# Exploring a minibinder's interface with a diphthamide synthase domain protein

The starting design is a 64-residue helical minibinder that rests its second, third and fourth helices against a loop-rich face of a diphthamide synthase domain-containing protein from Bacteroidota.

Target: MKKAVVLWTGGKDSALAYFELKDKYNIEKFVTFVPKIDKDFVAHPVELMKAQSSSIGIHHEFVKIGEPFKEGYIDAMAQLQKEGIEVVITGDISTINDQPNFIEECCKGLLEIDMPLWEYDRRALLDKFIEHNFEILISLSYKKDFEHHITGRKLNAELVEELKVLQDKTGIDPCGENGEYHTNVLDAPYFNNKINLGFSVEEKEQYHSIKIEKIESEVK

Starting design: MNEELRRRILEEMMKMPPEELRDKLIEKFDDGGMEIYARFYDPEKKELTMDPDELERLFFKRRR

Co-folded model of the target and the binder:
């Protein structure tokens, strides 16, 4: 089997991509690209990502990307190639602004890319999370996209149905691919331990987000 | 948000320094914001190549 990495975001898409391809490749580690500048992610805290990879039992590397970002990404792909990695796995689902996939462009001539969710039906994709018993927390939702915010809810069958109805009513992306909401995975079939979060919901000018207060591991 | 307020915010975002827009993209999209910024920032010219329609799609419009 070819050696691969998963570009891990902490959210549902990379988690499903890993689920789909974990038996196809020798997946050596998760990789998360973070900015070298002092800017933290809002929706996907690094401490939660570390808890995820620990619960899964896989090595997780955080790679700092300096500016210019595109050159930094290409350098990171070349480094992975030098380490013997052959494939990069992403949870990307569709083009952004009708542009080719950015990671695919950065991998050209260096690594193969596998995007198992690419152009998959959005509504059917949501059903996969329910089918496979993923436990997914909505960690951030934008006020403009929801009549009532969904932050702090689980992406269960009820919320999946609500998102489908809202898509029909207002045209949101029910998978949140335009930034309508963000997710963090707390459990999946390949987790050895599930994650229990203590959190509160904070309201900001444009969105509601969780504020993590405690991260605990629970044996399944 | 009403249409006029949206247009005003969009106009202000088009005028901001590139690093400020970078930070807003990362705030909204986390790692995806780095990728978006990387695509639209020209390091030789030290300017963004994103046009107003692209910016509007990322921050305000629902697509597809």
């Amino acid at each position: 089997m070819k050696k691969a990495v998963v570009l891990w975001t902490g959210g549902k898409d990379s988690a499903l991509a890993y689920f789909e391809l974990k038996d196809k490749y020798n997946i050596e580690k998760f990789v998360t690209f973070v900015p070298k500048i002092d800017k933290d992610f809002v929706a996907h805290p690094v401490e939660l990502m570390k808890a995820q990879s620990s619960s899964i039992g896989i090595h997780h590397e955080f790679v700092k990307i300096g500016e210019p970002f595109k050159e930094g990404y290409i350098d990171a792909m070349a480094q992975l190639q030098k380490e013997g990695i052959e494939v990069v796995i992403t949870g990307d689902i569709s083009t952004i602004n009708d542009q080719p996939n950015f990671i695919e462009e950065c991998c050209k001539g260096l690594l193969e890319i596998d995007m198992p969710l690419w152009e998959y039906d959005r509504r059917a994709l949501l059903d996969k999370f329910i089918e496979h018993n993923f436990e997914i927390l909505i960690s951030l939702s934008y006020k403009k996209d929801f009549e009532h915010h969904i932050t702090g809810r689980k992406l269960n069958a009820e919320l999946v149905e609500e998102l489908k109805v809202l898509q029909d009513k207002t045209g949101i992306d029910p998978c949140g691919e335009n930034g309508e909401y963000h997710t963090n995975v707390l459990d999946a079939p390949y987790f050895n331990n599930k994650i229990n979060l203590g959190f509160s919901v904070e309201e900001k000018e444009q969105y509601h987000s969780i504020k993590i207060e405690k991260i605990e591991s629970e044996v399944k | 948000m009403n249409e006029e307020l949206r247009r005003r915010i969009l106009e202000e975002m088009m005028k901001m320094p590139p690093e400020e827009l970078r930070d807003k993209l990362i705030e909204k999209f986390d790692d995806g914001g780095m990728e978006i910024y990387a695509r639209f920032y020209d390091p030789e010219k030290k300017e963004l190549t994103m046009d107003p329609d692209e910016l509007e799609r990322l921050f305000f419009k629902r697509r597809r």

The binder's Met34 sits in a hydrophobic pocket, while its Asp30 hydrogen-bonds to the target backbone from Val42 to His44. All structures and binding effects here are computed, not measured.

## Round 1: Ala38→Gly

Ala38, in the binder's third helix, rests against the target's Phe69, Lys70 and Phe102. What happens without its methyl group?

Computed binding goes up, and the mutation is kept. Glycine only grazes those residues, perhaps letting the helix settle more comfortably.

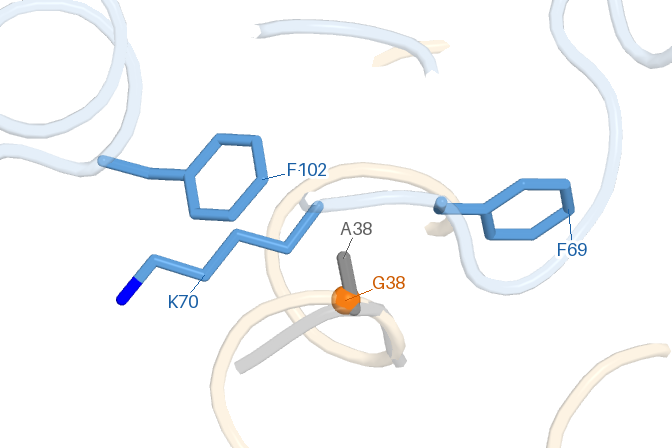
Ala38→Gly, with the old residue gray, the new one orange, and target Phe69, Lys70 and Phe102 blue. Each close-up shows one of several predicted models, with close polar atoms joined by dashes; the text counts only contacts that most of the models share.

## Round 2: Met34→Tyr + Glu35→Trp

Met34's pocket includes the target's Val34, Phe41, Ile65 and Tyr73, and Glu35 lies against target Tyr73, Phe102 and Ile103. How do aromatic replacements fare?

The pair is predicted to be severely damaging and is dropped. No reliable bound arrangement emerges. Crowding is plausible, but either ring could be responsible.

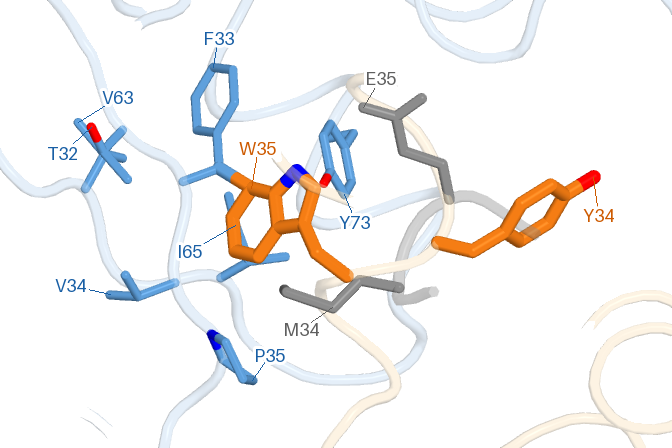
Met34→Tyr + Glu35→Trp with target Phe33, Val34, Pro35, Ile65 and Tyr73.

## Round 3: Gly32→Lys + Glu54→Asp

Gly32, in the third helix, has no consistent partner, while Glu54, in the fourth, touches target Asn97 and makes a backbone hydrogen bond with it. What comes of adding a lysine and shortening the acid?

The result is a better predicted binder, so both mutations stay. Lys32 forms a salt bridge with target Asp92 and leans on Ile96, while Asp54 hydrogen-bonds to Asn97. The new charge pair may help, though the effects cannot be separated.

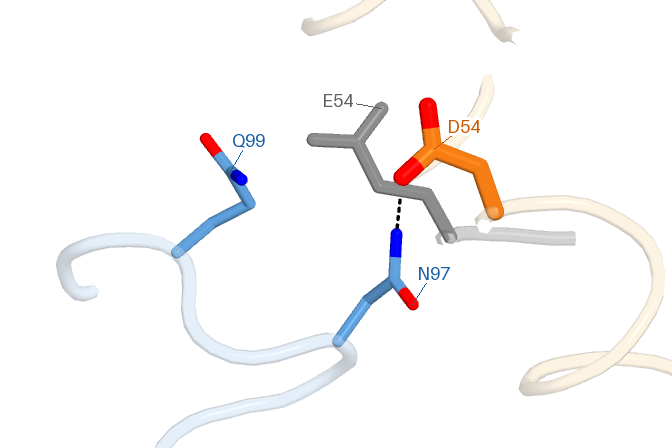
Glu54→Asp beside target Asn97 and Gln99.

## Round 4: Glu27→Tyr

In the second helix, Glu27 lies against target Tyr207 and hydrogen-bonds to it. Can tyrosine do that job?

Computed binding drops sharply, and glutamate stays. Tyrosine keeps a hydrogen bond to Tyr207 and also reaches the target's Val42 and Leu140, so its contacts do not explain the loss.

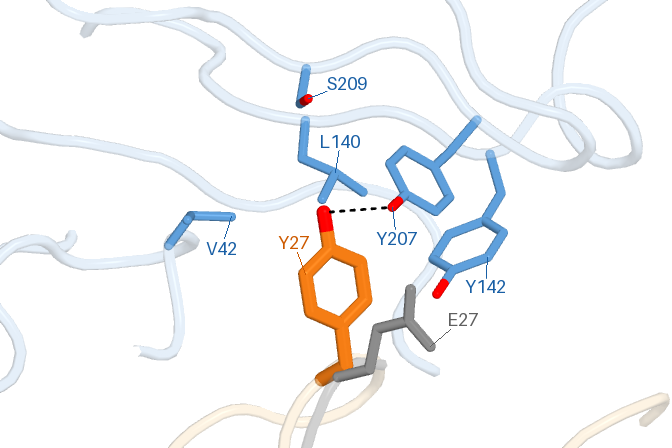
Glu27→Tyr among target Val42, Leu140, Tyr142 and Tyr207.

## Round 5: Glu27→Leu + Met34→Tyr

What if leucine replaces the glutamate bonded to target Tyr207, while tyrosine takes methionine's place in the pocket?

This is predicted to weaken binding greatly, and neither mutation is kept. The binder shifts: Leu27 loses the bond to Tyr207, though it gains a backbone bond with target Tyr142, and Tyr34 reaches only the pocket's Pro35, Phe41 and Phe69. A rigid ring may fit poorly there, but either change could contribute.

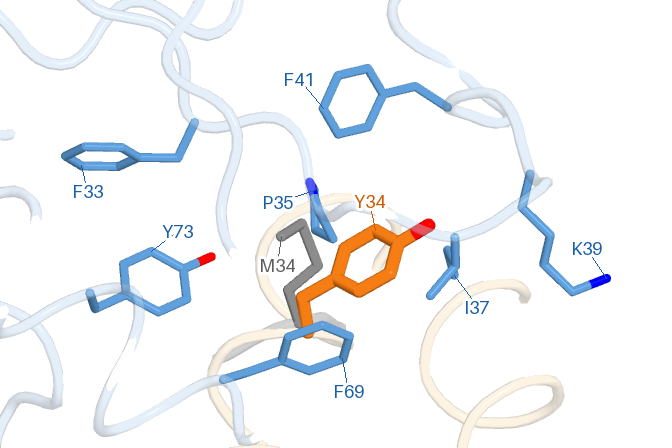
Met34→Tyr near target Pro35, Phe41, Phe69 and Tyr73.

## Round 6: Phe40→Tyr

Phe40 ends the third helix against target Gln99. Does adding a hydroxyl matter?

It is predicted to be advantageous and joins the best design so far. Tyr40 hydrogen-bonds to target Asn97, suggesting that a polar tip suits this amide-rich loop.

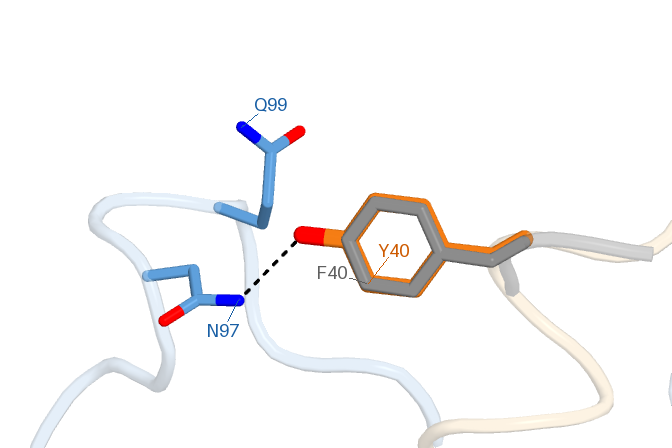
Phe40→Tyr beside target Asn97 and Gln99.

## Round 7: Arg39→Glu + Phe59→Arg

Arg39, in the third helix, forms a salt bridge with target Glu105 and hydrogen-bonds to the backbone of Pro100. Phe59, in the fourth, brushes target Lys144. What does changing their charges do?

Computed binding falls steeply, with no dependable placement for the binder, so the pair is discarded. Repulsion is possible at both sites: Glu39 would face Glu105, and Arg59 would approach Lys144.

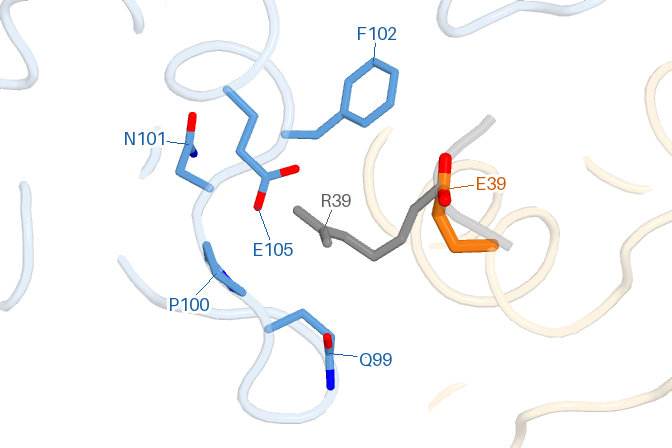
Arg39→Glu, overlaid on the earlier pose, with target Gln99, Pro100, Phe102 and Glu105.

## Round 8: Phe29→Tyr + Lys61→Gly

Phe29, in the second helix, touches target Gly179, and Lys61, in the tail, pairs with target Glu180. How does gaining a hydroxyl and losing a charge play out?

Computed binding is essentially unchanged, and the pair is not adopted. Tyr29 hydrogen-bonds to the backbone of target Asn178, while Gly61 gives up the salt bridge. The effects may cancel, or both may be small.

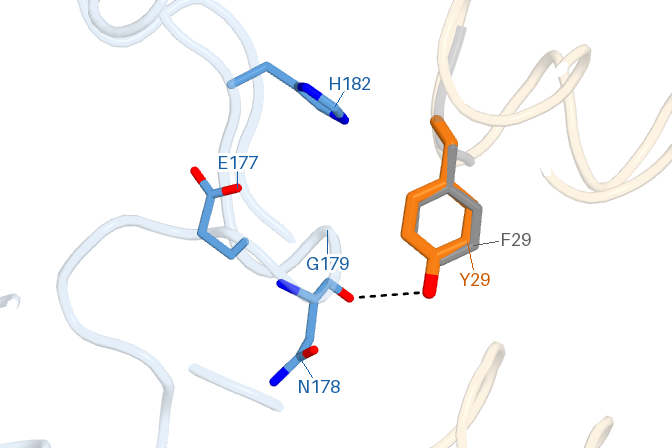
Phe29→Tyr near target Asn178, Gly179 and His182.

## Round 9: Glu35→Gln

Glu35 lies along the target's Tyr73, Phe102 and Ile103, close to negatively charged Asp92. Does a neutral side chain make a difference?

The swap is predicted to be tolerated, without a gain, so glutamate remains. Glutamine touches the same hydrophobic neighbors, suggesting that fit matters more than charge here.

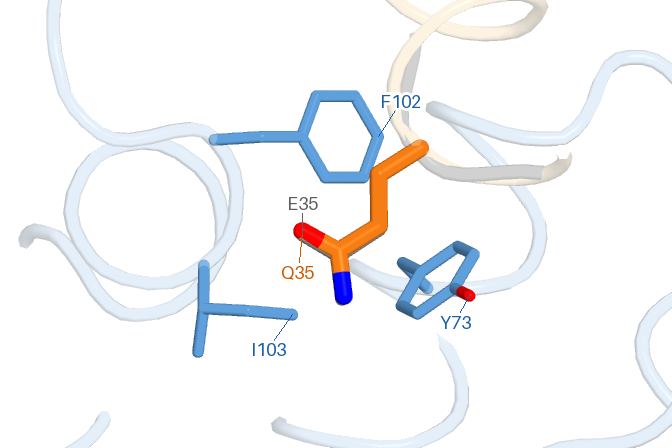
Glu35→Gln against target Tyr73, Phe102 and Ile103.

## Round 10: Met34→Arg

Met34 is surrounded by target side chains including Phe33, Phe41, Ile65 and Phe69. Can arginine, also long and flexible, stand in?

The variant is a far poorer predicted binder, lacks a convincing bound pose and is set aside. Burying a charge in this oily pocket is the likely cost.

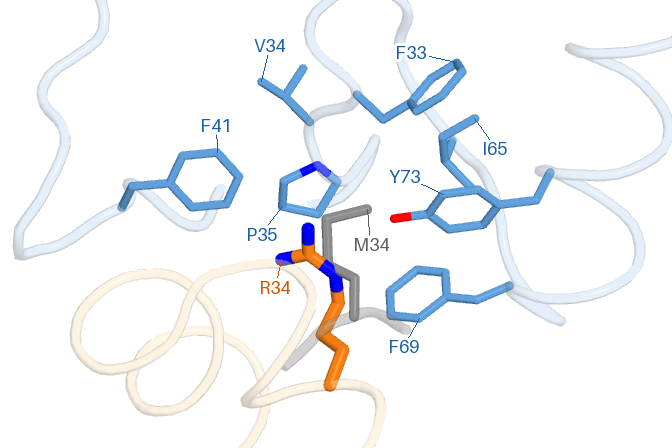
Met34→Arg, overlaid on the earlier pose, among target Phe33, Phe41, Ile65, Phe69 and Tyr73.

## Round 11: Arg22→Met + Ile26→Gln

In the second helix, Arg22 touches target Ile37 and Phe69 and pairs with Glu67, while Ile26 meets target Lys39 and Phe41. What if the first turns hydrophobic and the second polar?

Computed binding goes down, so the originals stay. Met22 retains only Phe69, and Gln26 only Phe41. The binder's Asp30 also loses hydrogen bonds to the target backbone, which may compound the missing salt bridge.

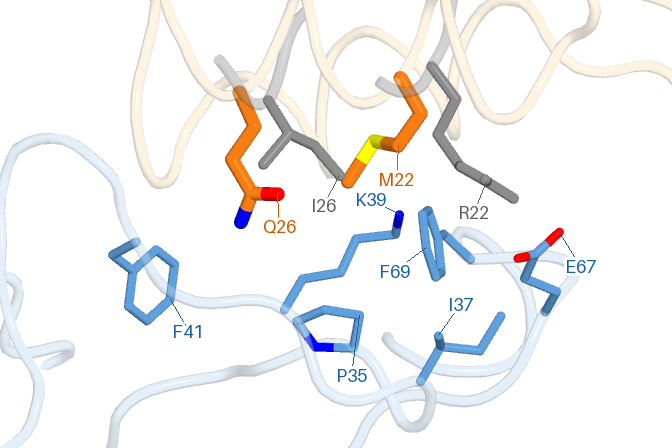
Arg22→Met + Ile26→Gln with target Ile37, Lys39, Phe41, Glu67 and Phe69.

## Round 12: Lys32→Gly + Asp54→Phe

Lys32 meets the target's Asp92 and Ile96, and Asp54 now makes a backbone hydrogen bond with target Asn97. How do glycine and phenylalanine compare?

They are predicted to weaken binding drastically and are rejected. With no trustworthy pose to inspect, both the missing salt bridge and a bulky ring beside a polar loop are possible causes.

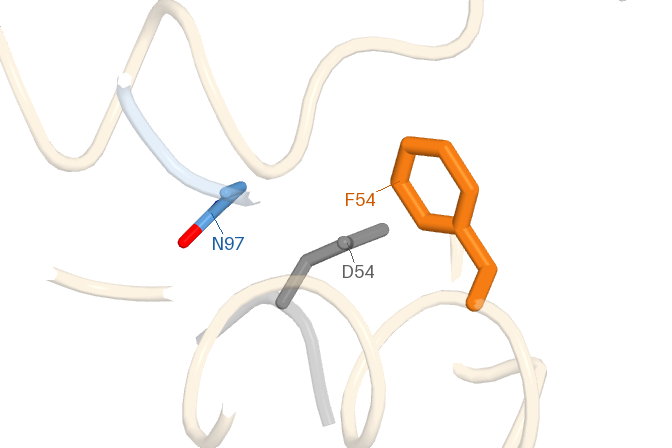
Asp54→Phe, overlaid on the earlier pose, beside target Asn97.

## Round 13: Gly38→Gln

Gly38 skims the target's Phe69, Lys70 and Phe102. What does a longer, polar side chain do here?

Computed binding plunges, and glycine stays. Gln38 hydrogen-bonds to the backbone of Phe69 and Lys70, but the binder's Met34 loses contact with target Phe41 and Ile65. Bulk here may prop the helix away, which also fits glycine outperforming alanine.

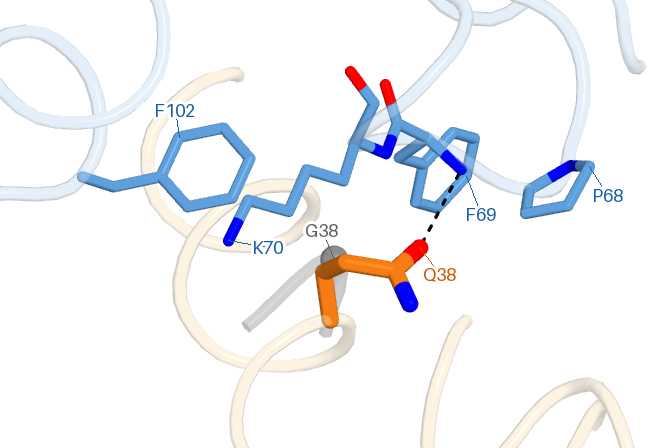
Gly38→Gln with target Pro68, Phe69, Lys70 and Phe102.

## Round 14: Arg57→Val

Arg57, in the fourth helix, rests on target Asn97 and hydrogen-bonds to it. Is valine enough?

Predicted binding holds level, and the mutation is not carried forward. Valine still touches Asn97, so this hydrogen bond appears dispensable.

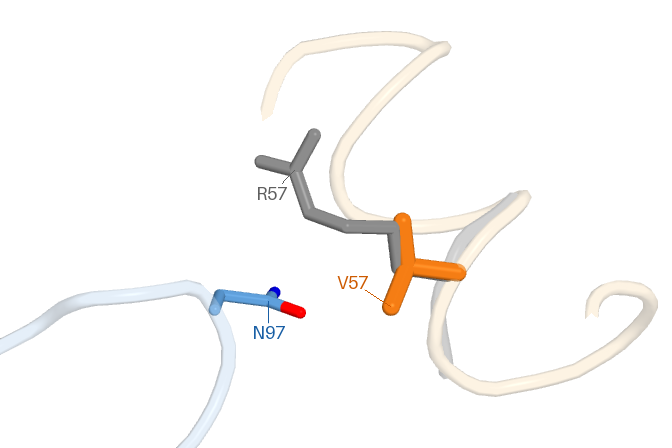
Arg57→Val beside target Asn97.

## Round 15: Arg64→Gln

Arg64, at the binder's C-terminus, makes glancing contact with target Gly171. Does its charge count?

Computed binding hardly moves, so arginine remains. Glutamine merely brushes target Thr170, consistent with a tip that contributes little.

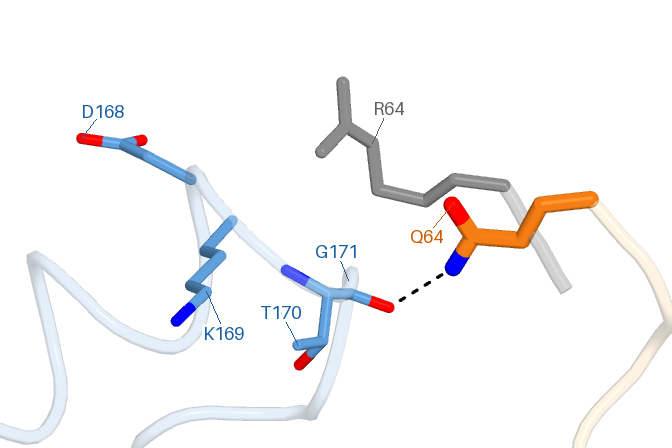
Arg64→Gln near target Thr170 and Gly171.

## The resulting design

The best design overall carries Gly32→Lys + Ala38→Gly + Phe40→Tyr + Glu54→Asp. It is a far better predicted binder than the start, with a confidently modelled interface.

Final design: MNEELRRRILEEMMKMPPEELRDKLIEKFDDKGMEIYGRYYDPEKKELTMDPDDLERLFFKRRR

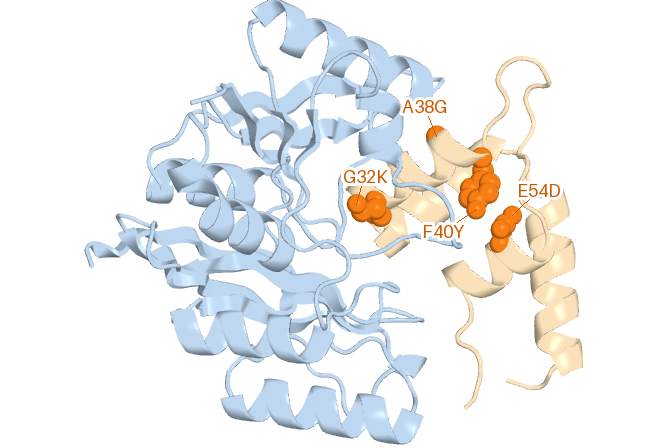
The final complex, with the target pale blue, the binder pale orange and the changed side chains as orange spheres.

## What this target wants

The predictions favor a third helix that lies close to the target, with flexible, hydrophobic methionine at binder position 34 and glycine at 38. Around that core, the favored design matches Arg22, Lys32 and Arg39 to the target's Glu67, Asp92 and Glu105. It also sets Ile26 against target Phe41, Glu27 against Tyr207, Asp30 along the loop from Val42 to His44, and polar Tyr40 and Asp54 beside Asn97. Several of these preferences rest only on paired mutations or modelled contacts.

Binder positions 57 and 64 look forgiving, and 35 accepts glutamine. The predictions argue against arginine, and probably tyrosine, at 34, bulk at 38, tyrosine at 27, and combinations that remove the positive charges at 22, 32 or 39.